# Editing a minibinder against ribosomal protein L22

An arginine stands out at one end of this site on bacterial 50S ribosomal protein L22. Beyond it runs a largely helical surface of leucine, valine and isoleucine, bordered by lysines.

Target sequence: MTAKASHVLSSPRKTNLVLKSIVGKSATQTIKLLAILPKRAAEPITKLVKQAIGNAVSLHQASPDALIIDSAYATKGRTLKRAHIGGRGKTKPYERITSHLTLNLKSVVKSDTTKNTK

Starting minibinder, 91 residues: SYLRRFRRLRREAYRLFDYVEALELDEDDEEDEERDEAIVAMLSLMSDLIGIFDEAMRKAAEGIEAEEAEEIIRIIRRIFRKMRRHMRRLL

Structure prediction before any mutation:
């Protein structure tokens, strides 16, 4: 149960710090954690988690409460060339790193279901 | 009541985490593996606390036994000690 986001305006290093912390946590618990983080860092991840929940519910009839973050990572995307006005009106070139985010959910099923093989 | 105690502990957890929220996850920061590890640990511990508080408050509203409530409080206090240790790595 996968969701991807491309061209996110966030560095892969900073994004991966948050993503590392949420692997193995419930998807709903993760949304609560992300809500207390600075929105610039958390917003793209929150959207991604919500997208993955929607995919799991729609395609696999999964319960949102049973979803666990199986894996999550960010890879380096293209850099965007930027400039900003420095002191005394001088321009200073800089680059803005983008990221490609991937997030996988798994469903935790209670063990009391009937097994189909013995 | 244990519901009131858990609410107080949750407020303490959020105050402790406010320090991490004030740390900007800025692209311009110099990479520091020890600092990064402490940030990840703080985030993971806070996520655990959110789940523990949700469960504890539900149980307290339904009538939790004192022994179970005190065990949950010991777990919360152990997590607080871990968070404070990681905070020192960020300072």
């Amino acid at each position: 149960m996968t969701a991807k986001a491309s061209h996110v305006l966030s560095s892969p290093r900073k994004t991966n710090l948050v993503l590392k912390s949420i692997v193995g946590k419930s998807a709903t618990q993760t949304i609560k954690l992300l809500a207390i983080l600075p929105k610039r860092a958390a917003e793209p991840i929150t959207k991604l988690v919500k997208q993955a929940i929607g995919n799991a519910v729609s395609l696999h009839q999964a319960s949102p409460d049973a979803l666990i973050i199986d894996s999550a990572y960010a890879t380096k995307g293209r850099t965007l060339k930027r400039a900003h006005i420095g002191g005394r009106g001088k321009t200073k070139p800089y680059e803005r790193i983008t990221s490609h985010l991937t997030l996988n959910l798994k469903s935790v099923v209670k063990s009391d279901t009937t097994k189909n093989t013995k | 009541s244990y519901l009131r105690r858990f609410r107080r502990l949750r407020r303490e957890a959020y105050r402790l985490f406010d320090y991490v929220e004030a740390l900007e996850l800025d692209e311009d920061d110099e990479e520091d593996e020890e600092r990064d590890e402490a940030i990840v640990a703080m985030l993971s511990l806070m996520s655990d606390l959110i789940g523990i508080f949700d469960e504890a408050m539900r149980k307290a509203a339904e009538g939790i036994e004192a022994e179970e409530a005190e065990e949950i409080i010991r777990i919360i206090r152990r997590i607080f000690r871990k968070m404070r240790r990681h905070m020192r790595r960020l300072l």

The binder's second helix makes most of the starting interface. Its Val40, Leu43, Met46 and Ile50 cover the nonpolar surface, while its Asp36, Asp48 and Asp54 form salt bridges with target Arg13, Lys25 and Lys32, respectively.

All structures and effects on binding here are computed by a model, not measured. Each variant carries binder edits made on the template, meaning the best design so far.

1. Glu21His + Leu25Glu + Met46Ile. Binder Met46 lies against target Leu33 and Ile36, while the two first-helix residues only graze the target. With these edits introduced, predicted affinity falls. His21 meets target Pro38 and binder Asp29 gains a salt bridge to target Arg13, but Ile46 loses target Ile36 and binder Phe17 loses target Leu37. Thinner nonpolar coverage may be the cost, though no single edit can be blamed.

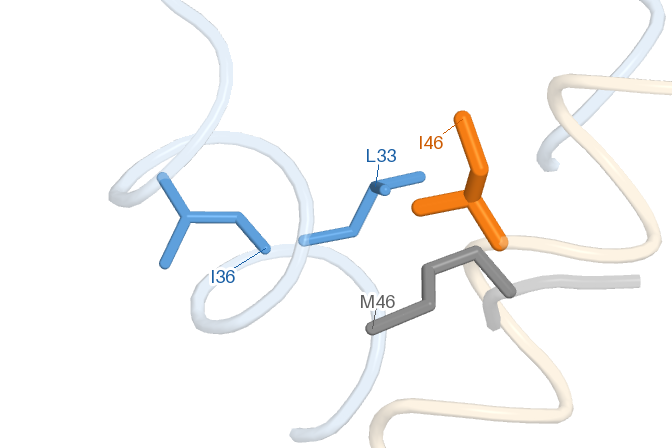
Met46Ile beside target Leu33 and Ile36, with the old side chain gray, the new one orange and target residues blue. Only one of the repeated predictions is pictured each time, with dashes for its possible hydrogen bonds; the text counts only contacts that most of the models share.

2. Leu25Ala + Asp29Glu + Leu43Ala. Binder Leu43 sits among target Val18, Ser21 and Leu37, and the other two residues make only marginal contact. The prediction is reduced binding. The model cannot place this variant reliably, so there are no new contacts to read. Alanine plausibly leaves a gap where Leu43 filled the middle of the interface.

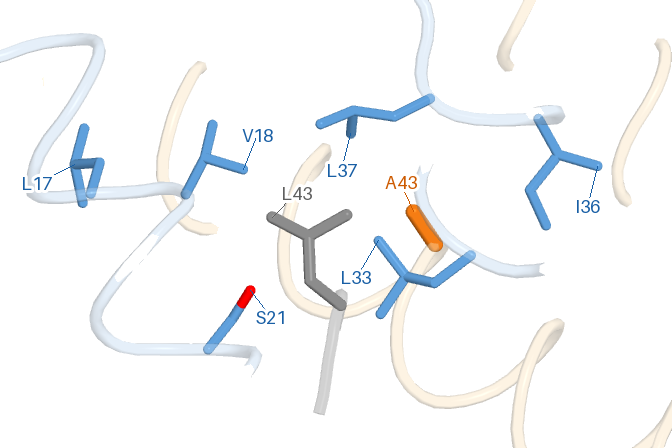
Leu43Ala among target residues including Val18, Ser21 and Leu37.

3. Asp36Ser + Gly51Asn + Asp54His. The two aspartates pair with target Arg13 and Lys32, and Gly51 brushes target Gln29. These edits yield a far looser predicted binder, with no trustworthy pose. Removing a salt bridge from each end of the site is the likely cause, although crowding by the new asparagine could contribute.

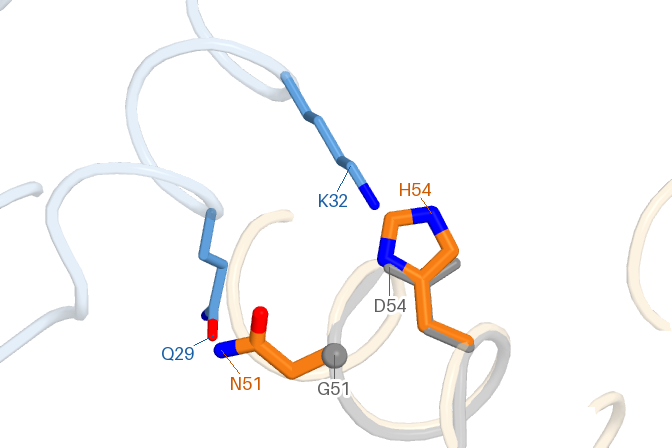
Asp54His + Gly51Asn near target Gln29 and Lys32, with the variant laid onto the template's pose.

4. Asp29Gln + Glu31Trp + Asp48Ser. In the binder's loop, Glu31 rests on target Arg13 and Asp29 just reaches it; on the second helix, Asp48 pairs with target Lys25. With these edits, the modelled interaction is undermined, and its geometry is uncertain. Three acids facing a basic surface disappear at once, which probably weakens the electrostatic attraction.

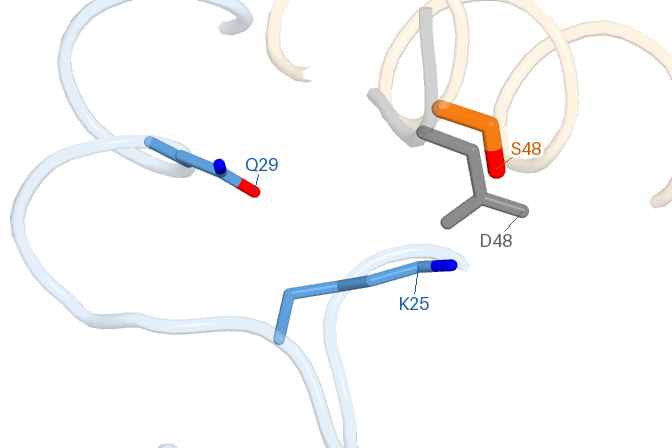
Asp48Ser beside target Lys25 and Gln29.

5. Phe17Ser + Glu21Gln + Leu25Ile. Binder Phe17 covers target Ile36 and Leu37, while the other two residues skim the surface. Predicted affinity afterward is about unchanged, and the edits are not kept. Ser17 hardly reaches the target, but Gln21 hydrogen-bonds to the backbone of target Ile36 and contacts neighboring Leu37 and Pro38. Ile25 lies against target Lys14 and makes a backbone hydrogen bond with it. These gains may offset the missing ring.

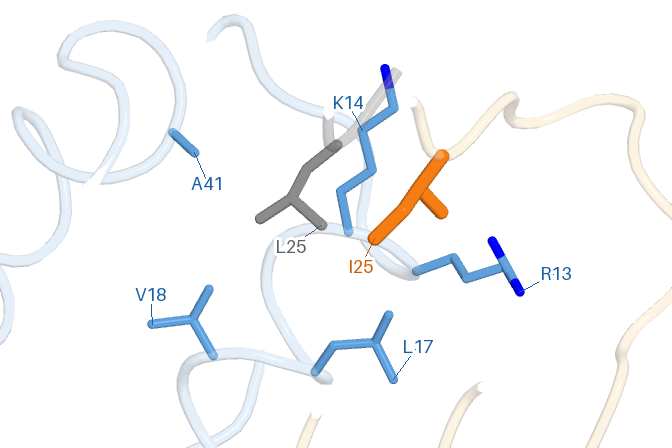
Leu25Ile with target residues including Lys14, Leu17 and Val18.

6. Asp48Arg. This reverses the charge of the binder residue paired with target Lys25. With arginine introduced, predicted affinity falls, and no reliable pose emerges. A favorable ion pair presumably gives way to repulsion. The variant containing serine here also fared worse, consistent with a preference for an acid.

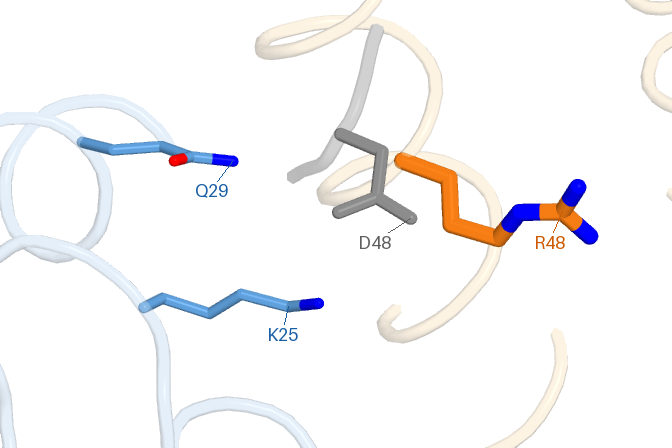
Asp48Arg beside target Lys25 and Gln29.

7. Ser47Val. This second-helix serine touches target Lys25 and Leu33 and hydrogen-bonds to target Gln29. The computed call is enhanced binding, and the variant becomes the template. Valine gives up the hydrogen bonds but fits against all three residues. Its methyl groups probably suit the leucine and the hydrocarbon stems of lysine and glutamine better than a hydroxyl, which must shed water to be buried.

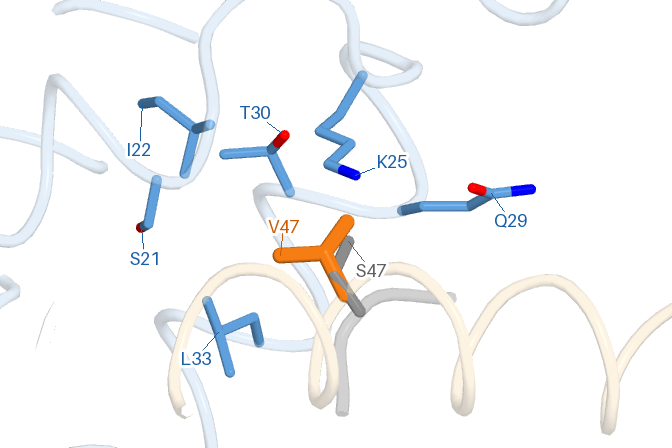
Ser47Val among target residues including Lys25, Gln29 and Leu33.

8. Glu21Val + Glu24Leu + Leu25Glu. At the end of the binder's first helix, Glu24 has no stable contact, and the other two touch the target only lightly. The edits yield a far tighter predicted binder, and all three are carried forward. Leu24 settles against target Lys14, Leu37 and Pro38, with a backbone hydrogen bond to the lysine. Val21 and Glu25 both meet target Pro38, and binder Glu27 and Asp29 gain salt bridges to target Arg40 and Arg13, respectively. The helix end seems to acquire a nonpolar foothold, though this variant cannot apportion the credit.

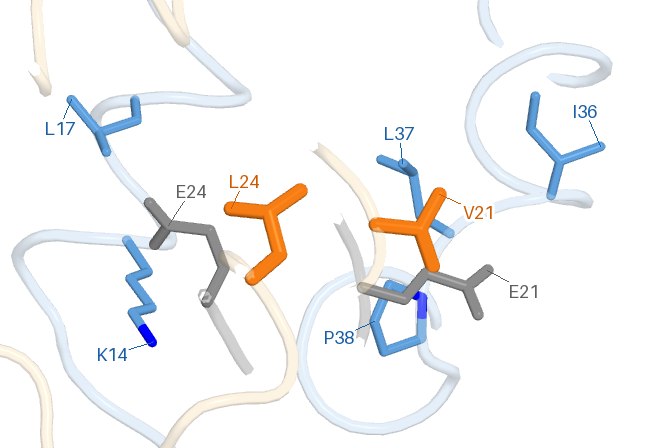
Glu21Val + Glu24Leu with target residues including Lys14, Leu37 and Pro38.

9. Leu24Lys + Glu25Tyr + Gly63Glu. Binder Leu24 spans target Lys14, Leu37 and Pro38, binder Glu25 touches that proline, and Gly63 lies in a binder loop outside the interface. These edits weaken the predicted interaction. Lys24 holds no stable contact, and binder Asp29 loses its salt bridge, although Tyr25 finds target Leu17, Leu37 and Lys39. The tyrosine apparently cannot make up for replacing the leucine with a charge.

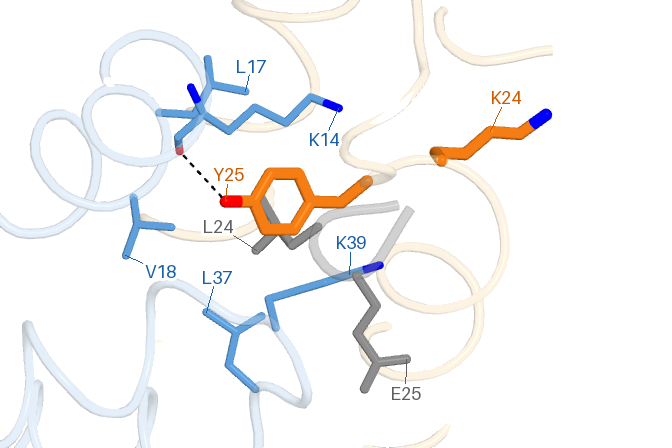
Glu25Tyr + Leu24Lys near target Lys14, Leu17, Leu37 and Lys39, with the template laid onto the new pose.

10. Leu24Glu. This restores the original glutamate alone, in place of the leucine against target Lys14, Leu37 and Pro38. Predicted affinity is greatly reduced. Glu24 touches only target Lys39, and binder Glu25, Asp29 and Ile39 lose contacts too. This isolates Leu24 as a major contributor, probably because burying it also seats the neighboring loop. Even on a basic target, an acid is a poor match for a nonpolar patch.

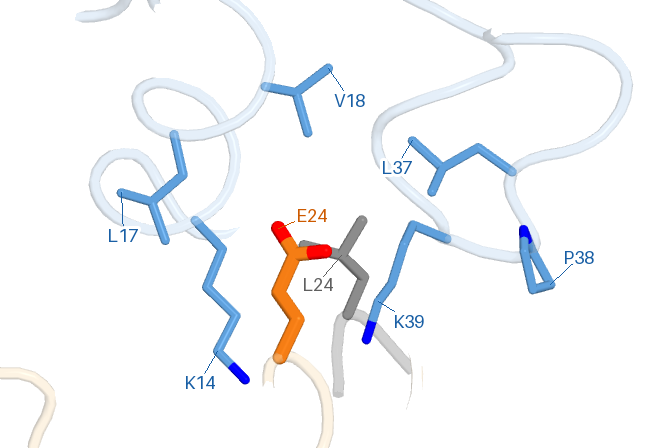
Leu24Glu with target residues including Lys14, Leu37, Pro38 and Lys39.

11. Glu62His. This glutamate, at the far end of the second helix, has no lasting contact with the target. With histidine introduced, predicted affinity holds about steady, and the template stays. Histidine finds no partner either, which likely explains the indifference.

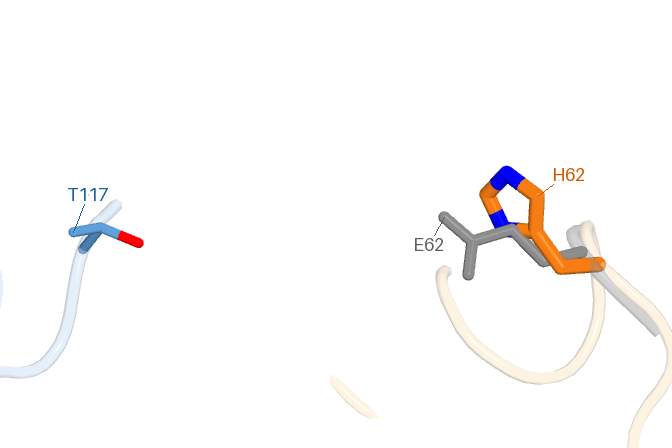
Glu62His, with target Thr117 also drawn.

12. Glu25Val + Glu31Lys + Val40Pro. The glutamates rest on target Pro38 and Arg13, respectively, and the valine on target Leu17, Lys20 and Ser21. The model calls this reduced binding. Val25 keeps its contact, but Lys31 scarcely reaches the arginine, Pro40 loses target Ser21, and binder Leu24 slips off target Leu37 and Pro38. Proline may distort the second helix, and lysine may be repelled by the arginine.

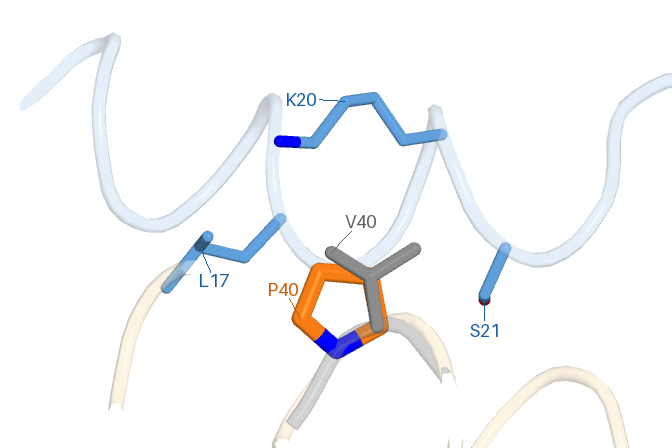
Val40Pro beside target Leu17, Lys20 and Ser21.

13. Leu23Ser + Glu25Asp + Asp36Gln. Binder Leu23 makes a backbone hydrogen bond to target Lys14, Glu25 touches target Pro38, and Asp36 pairs with target Arg13. The edits yield a looser predicted binder. Ser23 disengages, Asp25 makes only glancing contact, and Gln36 stays on target Leu17 without the salt bridge. Binder Leu24 again leaves target Leu37 and Pro38. Losing the charge at position 36 is a plausible cause shared with variant 3, though neither variant isolates it.

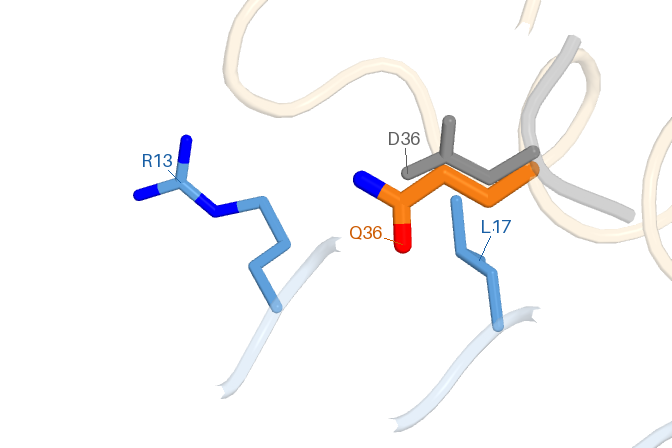
Asp36Gln beside target Arg13 and Leu17.

14. Glu62Ser. The edit shortens the second-helix glutamate that has no regular target partner. The modelled interaction is essentially undisturbed, and the edit is not kept. Serine makes no stable contact either, suggesting that this position has little say in binding.

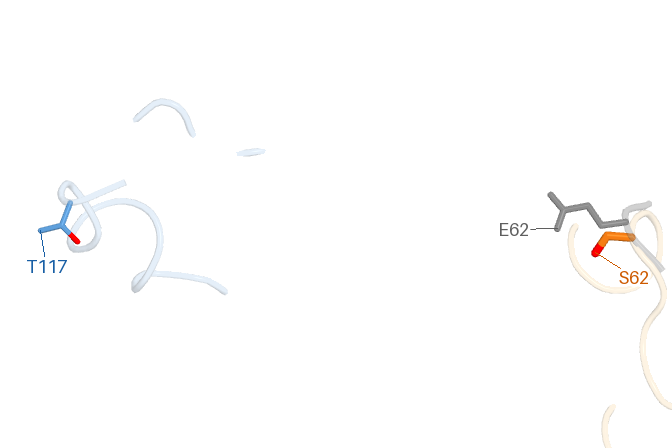
Glu62Ser, with target Thr117 also drawn.

15. Phe17Thr. In the template, this first-helix ring covers target Leu33, Ile36 and Leu37. Expected affinity after the edit is about the same, so phenylalanine stays. Thr17 only grazes target Ile36, and binder Leu24 and Leu43 lose target Leu37, while the latter picks up target Leu33. The contacts do not readily explain why so much lost packing costs so little.

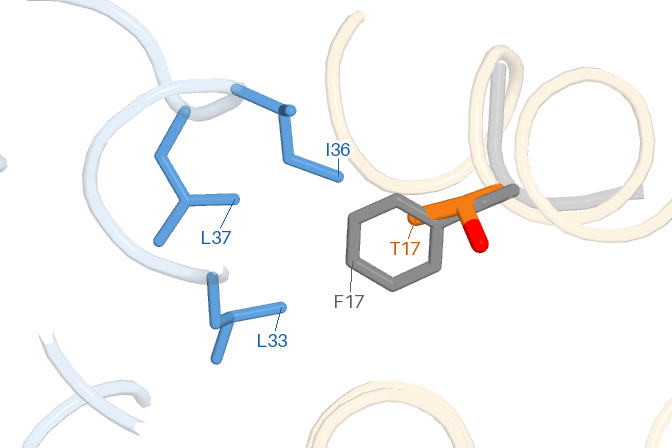
Phe17Thr beside target Leu33, Ile36 and Leu37.

16. Glu30Pro + Val40Thr + Leu43Gln. Binder Glu30 brushes target Arg13 from the loop, while Val40 and Leu43 together cover target Leu17, Val18, Lys20, Ser21 and Leu37. With these edits introduced, predicted affinity holds roughly level, and the template is retained. Pro30 remains peripheral. Thr40 and Gln43 both hydrogen-bond to the backbone of target Leu17 and keep part of the packing. Polar groups may be tolerated here when they preserve bulk and find a partner.

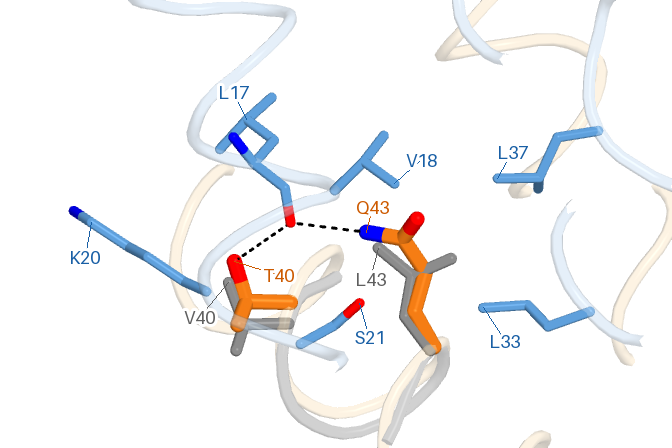
Leu43Gln + Val40Thr with target residues including Leu17, Val18, Lys20 and Ser21.

17. Phe17Gly + Leu24Asp + Val47Ser. These three nonpolar residues together cover much of the site, including target Leu33, Ile36, Leu37 and Pro38. The prediction is sharply reduced binding. Gly17 loses contact, Ser47 keeps only target Lys25, and Asp24, still beside target Pro38, hydrogen-bonds to the backbone of target Arg40 and Ala41. The earlier single edits point to positions 24 and 47 as the likelier causes, and the new hydrogen bonds seem a poor exchange for nonpolar burial.

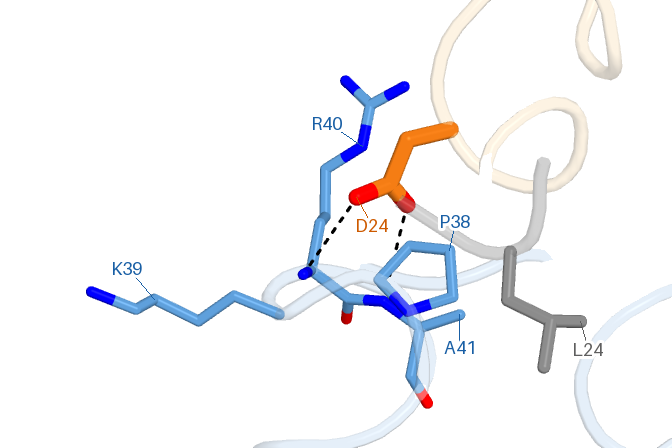
Leu24Asp near target Pro38, Lys39, Arg40 and Ala41, with the template laid onto the new pose.

18. Glu31Arg + Ile50Pro + Arg58Tyr. Binder Glu31 lies on target Arg13 and Ile50 on target Lys32 and Leu33, while binder Arg58 has no regular partner. The edits yield a much looser binder in the model. Arg31 and Tyr58 make no stable contact, Pro50 keeps only target Lys32, and binder Phe17 loses target Leu33 and Leu37. Proline lacks the amide hydrogen a helix needs, so distortion is plausible, perhaps compounded by repulsion between binder Arg31 and target Arg13.

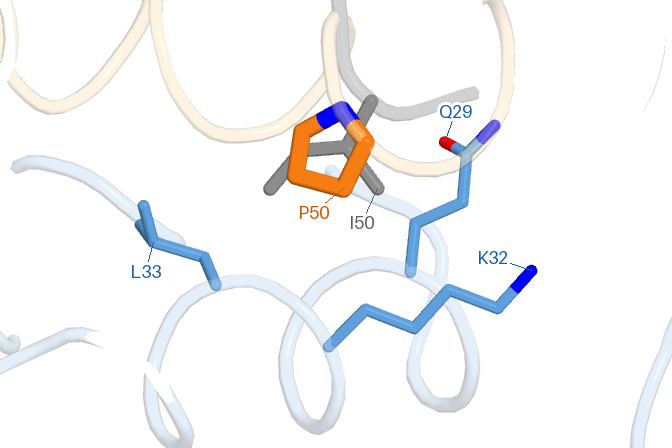
Ile50Pro beside target Gln29, Lys32 and Leu33.

19. Asp28Asn + Val40Ile + Leu91Gln. Only Val40 engages the target, at its Leu17, Lys20 and Ser21; the others sit in a loop and at the binder's terminus. With these edits, the predicted interaction is reinforced, and all three are kept. Ile40 touches the same three residues, while Asn28 and Gln91 have no stable contact. Isoleucine's extra carbon may fill the space more snugly, but its effect is not isolated.

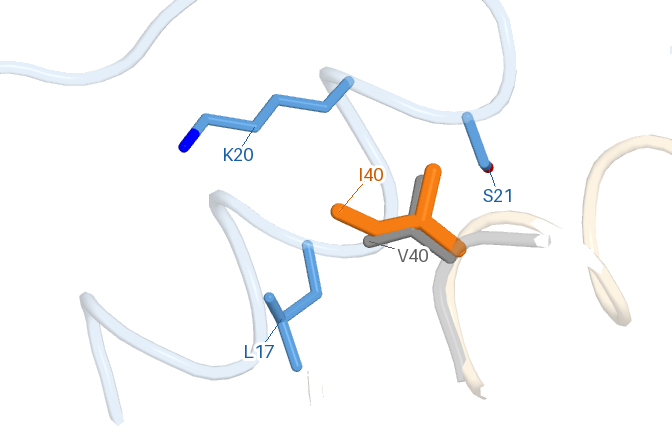
Val40Ile beside target Leu17, Lys20 and Ser21.

The best design overall carries Glu21Val + Glu24Leu + Leu25Glu + Asp28Asn + Val40Ile + Ser47Val + Leu91Gln. Its predicted binding is far better than that of the starting design, and its interface is modelled with confidence.

Final sequence: SYLRRFRRLRREAYRLFDYVVALLEDENDEEDEERDEAIIAMLSLMVDLIGIFDEAMRKAAEGIEAEEAEEIIRIIRRIFRKMRRHMRRLQ

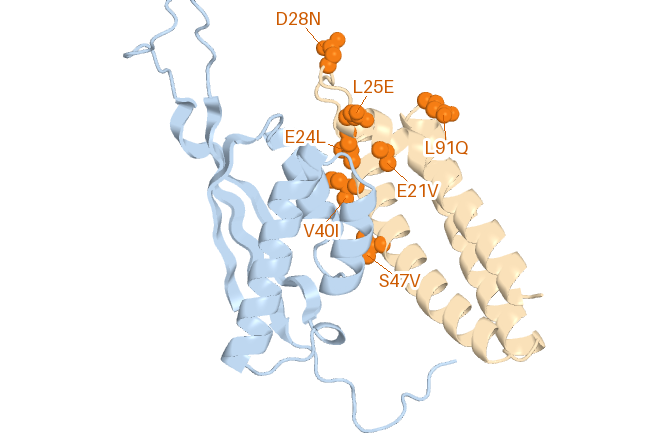
The final complex, with the target pale blue, the binder pale orange and side chains that differ from the start as orange spheres.

For this target, the predictions favor a nonpolar binder face with acids around its rim. The firmest evidence is for leucine at binder position 24, against target Lys14, Leu37 and Pro38, and valine at position 47, against target Lys25, Gln29 and Leu33. Binder Val21, Ile40, Leu43, Met46 and Ile50 extend that face, although their support comes from combined edits. At the rim, binder Asp29 and Asp36 pair with target Arg13, Asp48 with target Lys25, and Asp54 with target Lys32; of these acids, only Asp48 is tested alone.

There is some latitude: binder position 17 accepts a smaller residue, position 62 appears indifferent, and positions 40 and 43 tolerate polar side chains of similar size that find hydrogen bonds. The predictions argue against a charge at position 24 or a positive charge at position 48. Less directly, they also disfavor removing the other rim acids, shrinking Leu43 to alanine, placing a basic residue opposite target Arg13, and putting proline into the binding stretch of the second helix.